Biochemist: A loop tyrosine, followed by two glycines and a phenylalanine, stands out in this target, an Lrp/AsnC family transcriptional regulator from the DPANN group, possibly just one domain of it.

The target sequence is: MVKAYVLIKVDGVDINKVANNINALEEVENLHQIYGGFDLIAIIKTKNIIKLKEDVIEKITKIKGVSETSCMIVADED

The starting nanobody, numbered sequentially along its chain, is: QVQLVESGGGSVQAGGSLRLSCAASGVTGTIDFMGWFRQAPGKQREFVAAIFTEGGTPYYADSVKGRFTITRDNAKNTMYLQMDSLKPEDTAVYYCNALVLDSSGRHYLYWGQGTQVTVSS

Backbone model:
């Protein structure tokens, strides 16, 4: 299992709509609204780094209103 | 009010070392993590290293593993990034950050102003 924290910046779209679309992804364990530079932080667990980068992050970046993502891959394997 | 104050940036020759510091003050909630991100000209901000309060375990981007060491002095709310074996591609503005859960149950991501690290060949 791979755990990641993804910082998400939202622009031009209702943040609640963006949050709903992110929460619909099975791999998203938690999603929090935050303040200061980014708008959301997602906690994501995937089976491997390829799934994270090539599927889950790609899906997030393609959501209308997502203008930036920054991914912190965590080596916590619980 | 939460403030993050960075220090230790500068210029160094390739193969050299620098130590960055980030001191957090004014924290009234719980710090979930402290970390370092960097941004080179024309690139997106990228993760470098983080240390989570629970467990105290450091995490590193692949590009810096074995060269950079993150540590935290919990008594001073200060985080350090020891950068060894520096390469020209490490040239960037380095930002510290902290994710704080305040007493109202809201998460806030605080950033420092950034400190320039320049590595010449």
């Amino acid at each position: 299992m791979v755990k990641a924290y993804v910082l998400i910046k939202v622009d031009g779209v209702d943040i609640n709509k963006v949050a709903n679309n992110i929460n619909a992804l099975e791999e998203v364990e938690n999603l929090h609204q935050i303040y200061g530079g980014f708008d959301l932080i997602a906690i994501i667990k995937t089976k491997n780094i390829i799934k994270l980068k090539e599927d889950v992050i790609e899906k997030i970046t393609k959501i209308k209103g997502v203008s930036e993502t920054s991914c912190m891959i965590v080596a916590d394997e619980d | 009010q939460v403030q993050l104050v960075e220090s230790g940036g500068g210029s160094v020759q390739a193969g050299g070392s620098l130590r960055l510091s980030c001191a957090a003050s004014g924290v009234t909630g719980t710090i979930d993590f402290m970390g370092w991100f960097r941004q080179a000209p024309g690139k997106q901000r990228e993760f470098v290293a983080a240390i989570f309060t629970e467990g105290g375990t450091p995490y590193y981007a692949d590009s810096v593993k074995g060269r950079f060491t993150i540590t935290r002095d919990n008594a001073k709310n200060t985080m350090y990034l020891q950068m060894d074996s520096l390469k020209p591609e490490d040239t960037a503005v380095y930002y510290c950050n902290a994710l704080v859960l305040d007493s109202s149950g809201r998460h806030y991501l605080y950033w420092g102003q950034g400190t320039q690290v320049t590595v010449s060949s």

How are substitutions in the nanobody judged?

Structural biologist: Structures and outcomes alike are computed, with every effect judged from a predicted interface and nothing measured in a lab. Each variant is compared with the reference, the best design so far. The starting nanobody is the first reference, and it has no reliable docking position.

Biochemist: What comes of Tyr59→Arg in CDR2, with Leu99→Phe and Leu109→Phe in CDR3?

Structural biologist: Together they are predicted to be harmless. A positive charge and added aromatic rings leave the nanobody's placement uncertain.

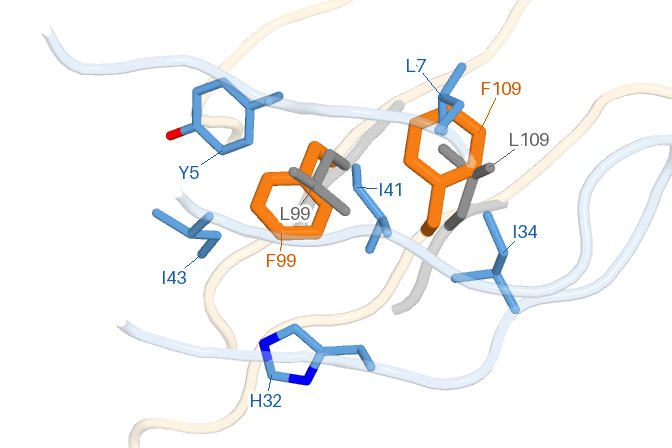
Leu109→Phe and Leu99→Phe near target Leu7, His32 and Ile34, with the old binder laid onto the new pose; old side chains are gray, new ones orange and target residues blue. The close-ups each come from a single predicted structure, whose polar contacts are dashed; the description keeps to bonds found in a majority of the models.

Biochemist: And Leu109→Phe alone?

Structural biologist: It is predicted to be neutral. The larger hydrophobic side chain brings no dependable pose.

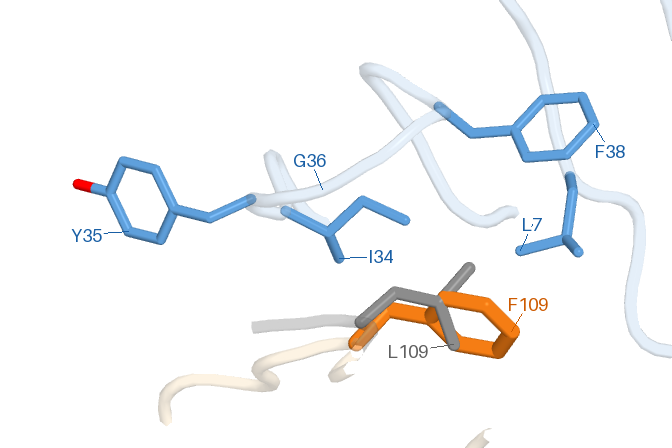
Leu109→Phe with target Leu7, Ile34 and Tyr35.

Biochemist: What about Arg106→Val, His107→Ser and Leu109→Val in CDR3?

Structural biologist: That set is predicted to be harmful. Every side chain shrinks, but without a trustworthy pose I cannot point to a lost contact.

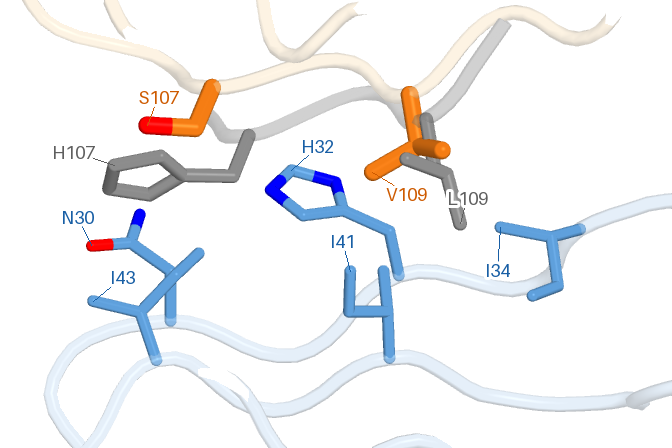
Leu109→Val and His107→Ser near target His32 and Ile34, with the old binder laid onto the new pose.

Biochemist: Suppose Phe33→Leu in CDR1 joins Phe52→Tyr in CDR2 and Leu109→Phe?

Structural biologist: The predicted effect is harmful, and docking stays unresolved. Leu109→Phe is neutral alone, so suspicion falls on the other substitutions.

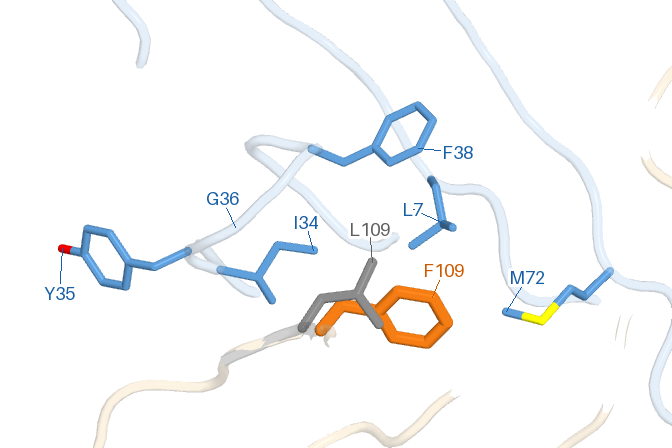
Leu109→Phe with target Leu7, Tyr35 and Met72.

Biochemist: How does Tyr59→Ile fare?

Structural biologist: It is predicted to be harmless. Ile59 now rests against target Met72, Ile73 and Val74, a hydrophobic stretch that suits it chemically, yet these contacts bring no clear gain. The reference stays.

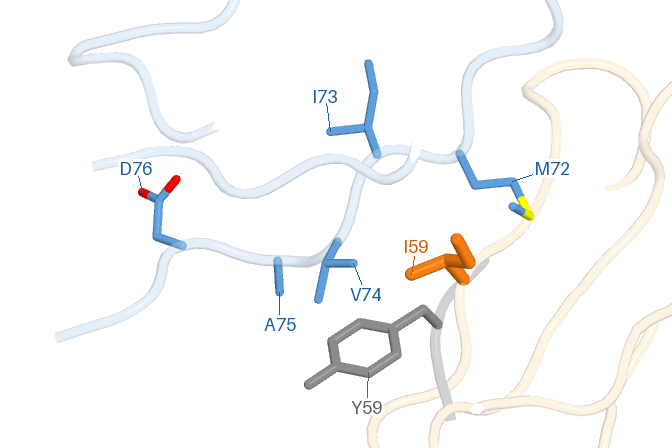
Tyr59→Ile with target Met72, Ile73 and Val74.

Biochemist: And Tyr108→Trp in CDR3?

Structural biologist: Neutral is the prediction. Neither ring gives the nanobody a settled position.

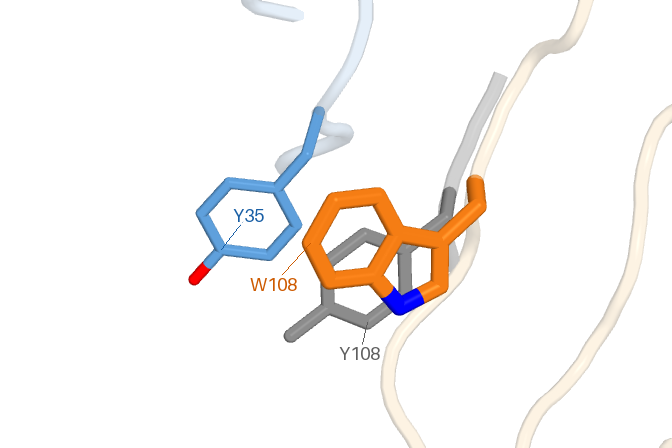
Tyr108→Trp with target Tyr35.

Biochemist: What of Phe33→Asn, Tyr59→Ser and Leu109→Tyr?

Structural biologist: The combination is predicted to be harmful. It adds polar groups and removes rings at 33 and 59, but no reliable contacts show which change matters.

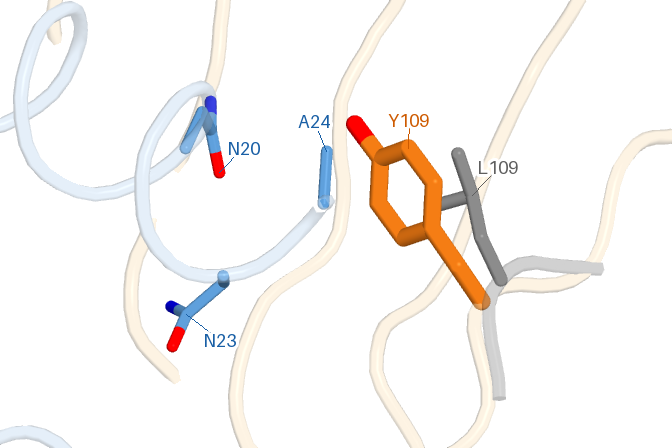
Leu109→Tyr near target Asn20, Asn23 and Ala24, with the old binder laid onto the new pose.

Biochemist: How about Leu99→Phe, His107→Leu and Tyr108→Met?

Structural biologist: These are predicted to be harmful together. A greasier CDR3 still finds no convincing seat, so contacts offer no explanation.

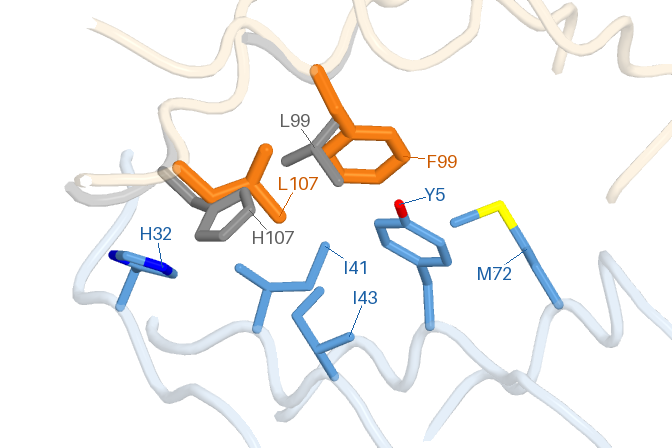
His107→Leu and Leu99→Phe near target Tyr5, His32 and Ile41, with the old binder laid onto the new pose.

Biochemist: What does Phe33→Leu do by itself?

Structural biologist: It is predicted to be harmful. The pose remains uncertain, but hydrophobicity alone seems insufficient here. Losing the ring may also have hurt the earlier variants that replace Phe33.

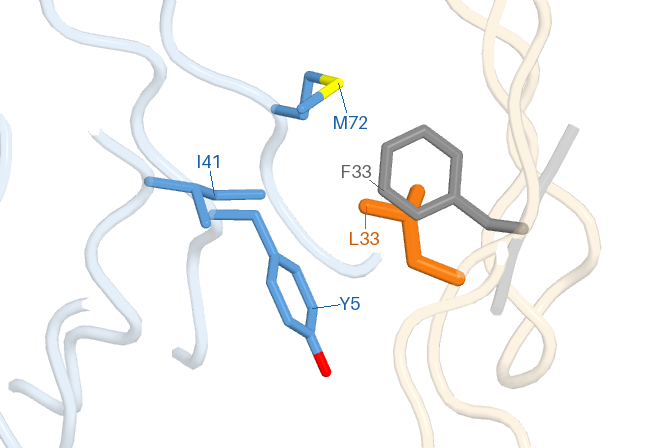
Phe33→Leu with target Tyr5, Ile41 and Met72.

Biochemist: And Phe52→Leu with Tyr59→His and Leu109→Val?

Structural biologist: This variant is predicted to be harmful. With its placement unresolved, I cannot divide the blame.

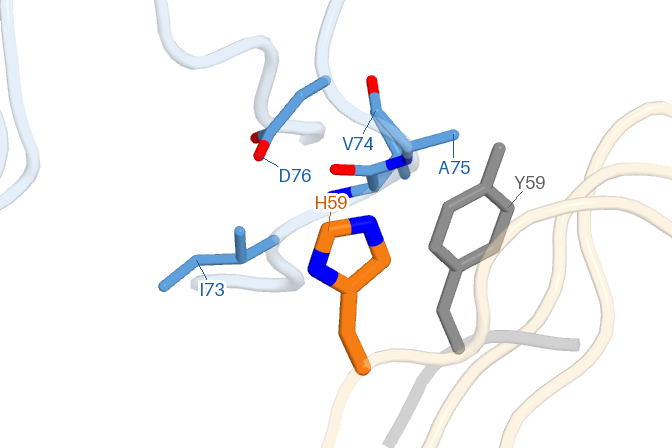
Tyr59→His with target Ile73, Val74 and Ala75.

Biochemist: What happens with Tyr59→Ser alone?

Structural biologist: It is predicted to be very helpful, and this variant becomes the reference. The nanobody now has a defined pose, with Ser59 hydrogen-bonding to the backbone of target Ile73. I infer that a small side chain lets CDR2 approach where bulkier ones do not. Serine does not rescue the earlier variant carrying Phe33→Asn and Leu109→Tyr, so its benefit depends on the rest of the binder.

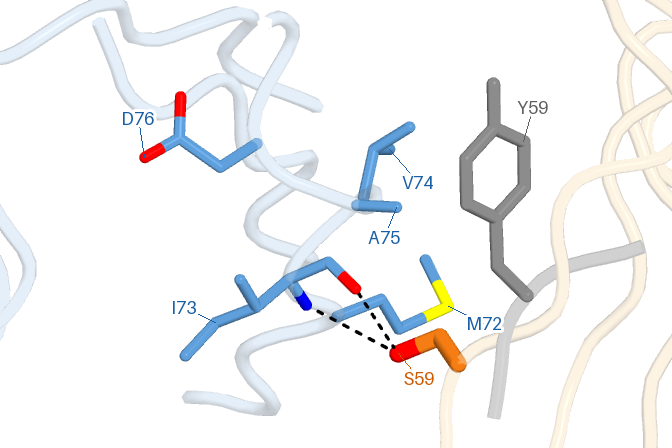
Tyr59→Ser with target Met72, Ile73 and Val74.

Biochemist: From there, what of Ala50→Val in CDR2, with His107→Tyr and Leu109→Met?

Structural biologist: They are predicted to be very harmful. Ala50 only grazes target Met72, whereas valine presses against it. Tyr107 keeps histidine's packing against target His32 and Ile34. Met109, like leucine, meets target Leu7 and forms a backbone hydrogen bond with target Tyr35. These contacts do not explain the loss, though crowding at 50 or 107 is possible.

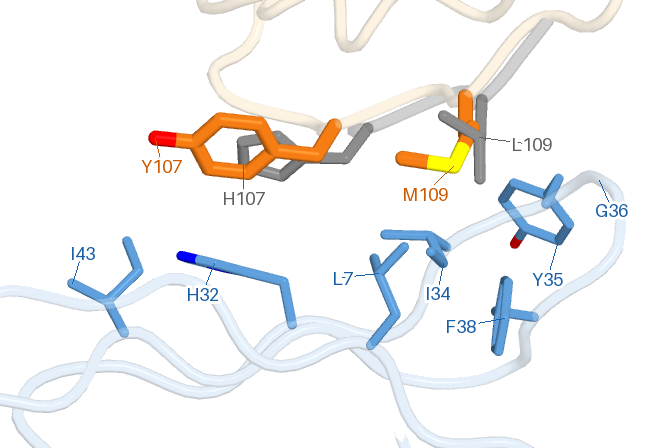
Leu109→Met and His107→Tyr with target Leu7, His32, Ile34 and Tyr35.

Biochemist: And Gly56→Asp and Thr57→Ile in CDR2, with Leu109→Met?

Structural biologist: This set is predicted to be helpful and becomes the reference. Position 56 has no lasting target contact before or after. Ile57 replaces threonine against target Val74, plausibly a better hydrophobic match. Flexible Met109 keeps the contacts with target Leu7 and Tyr35 and also reaches target Gly36. No substitution can take the credit alone, but methionine's presence here points toward Ala50→Val or His107→Tyr as the previous variant's problem.

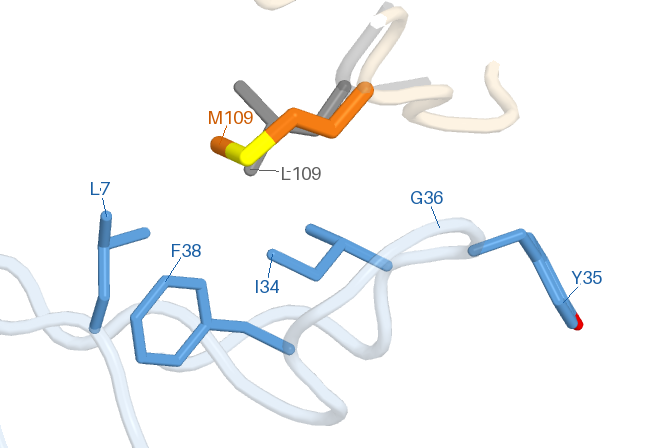
Leu109→Met with target Leu7, Tyr35 and Gly36.

Biochemist: What does Ser59→Ala do?

Structural biologist: It is predicted to be harmless, and serine stays. Alanine keeps serine's packing against target Met72 but loses the hydrogen bond to target Ile73. That bond therefore looks dispensable, and small size is the likelier reason serine helps.

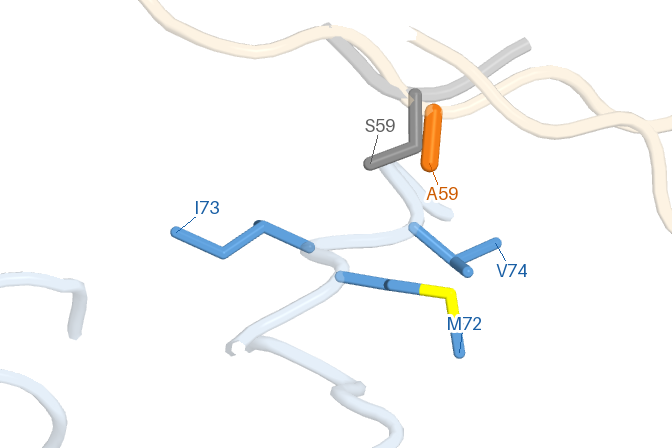
Ser59→Ala with target Met72, Ile73 and Val74.

Biochemist: How do Arg106→Leu, Tyr108→Leu and Met109→Lys fare?

Structural biologist: The prediction is strongly harmful, and the defined pose disappears. In the reference, Arg106 brushes target Tyr35 and Tyr108 lies against it. Removing the ring at 108 could cost packing, while lysine would put a charge beside hydrophobic target Leu7. Either could contribute.

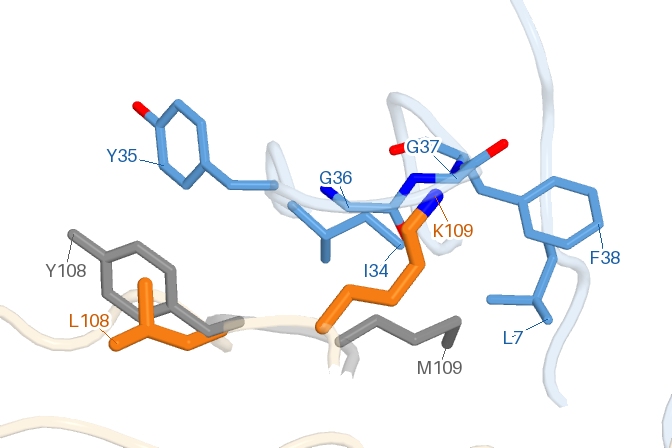
Met109→Lys and Tyr108→Leu near target Leu7, Tyr35 and Gly36, with the variant laid onto the earlier design's pose.

Biochemist: And Arg106→Met, His107→Thr and Met109→Trp?

Structural biologist: These are predicted to be very harmful, leaving no reliable pose. In the reference, His107 and Met109 both form backbone hydrogen bonds with target Tyr35. Threonine may lose histidine's packing on target His32 and Ile34, or tryptophan may be too large beside target Leu7. Both this variant and the previous one remove Arg106, so it may matter despite its light contact.

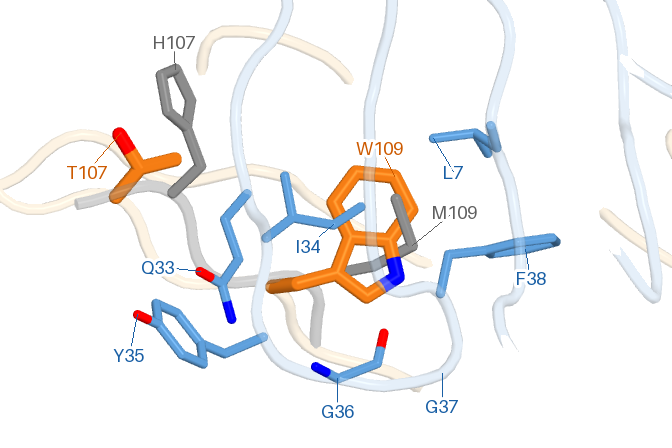
Met109→Trp and His107→Thr near target Leu7, Ile34 and Tyr35, with the variant laid onto the earlier design's pose.

Biochemist: What about Tyr108→Trp on this reference?

Structural biologist: It is predicted to be neutral, so tyrosine stays. Tryptophan lies against target Tyr35 just as tyrosine does, suggesting that either aromatic ring serves.

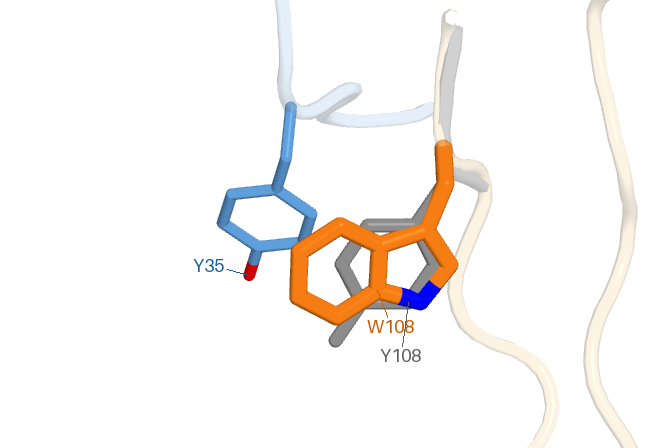
Tyr108→Trp with target Tyr35.

Biochemist: Which design is best overall?

Structural biologist: The one carrying Gly56→Asp, Thr57→Ile, Tyr59→Ser and Leu109→Met. It is predicted to be far better than the start, with a confidently modelled interface.

Its sequence is: QVQLVESGGGSVQAGGSLRLSCAASGVTGTIDFMGWFRQAPGKQREFVAAIFTEGDIPSYADSVKGRFTITRDNAKNTMYLQMDSLKPEDTAVYYCNALVLDSSGRHYMYWGQGTQVTVSS

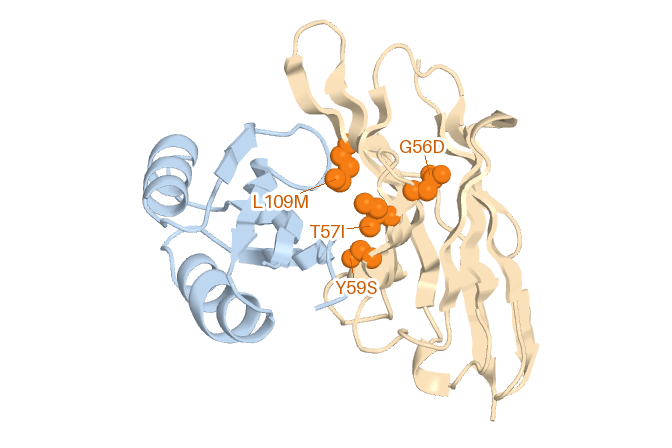
The whole final complex, with the target pale blue, the binder pale orange and side chains that differ from the start as orange spheres.

Biochemist: So what does this target want from a binder?

Structural biologist: The predictions favor hydrophobic cover for target Met72 and Val74. Binder Phe33, Phe47 and Phe52 surround the methionine, while Phe52 and Ile57 meet the valine. Position 59 is best kept small, as serine or alanine.

Around target Tyr35, they favor a CDR3 that pairs with the backbone through 107 and 109. That goes with histidine at 107, an aromatic ring at 108, methionine or leucine at 109, and Leu99 against target Ile34.

The framework contributes too, though no variant tests it. Binder Phe37 and Trp111 pack against target Phe38, while binder Arg45 and Asp62 form salt bridges with target Glu68 and Lys53, respectively.

The predictions argue against a bulky residue at 59 and against losing the ring at 33. More tentatively, since these changes come only in groups, they discourage enlarging Ala50, replacing Phe52, Arg106 or His107, removing the ring at 108, or putting lysine or tryptophan at 109.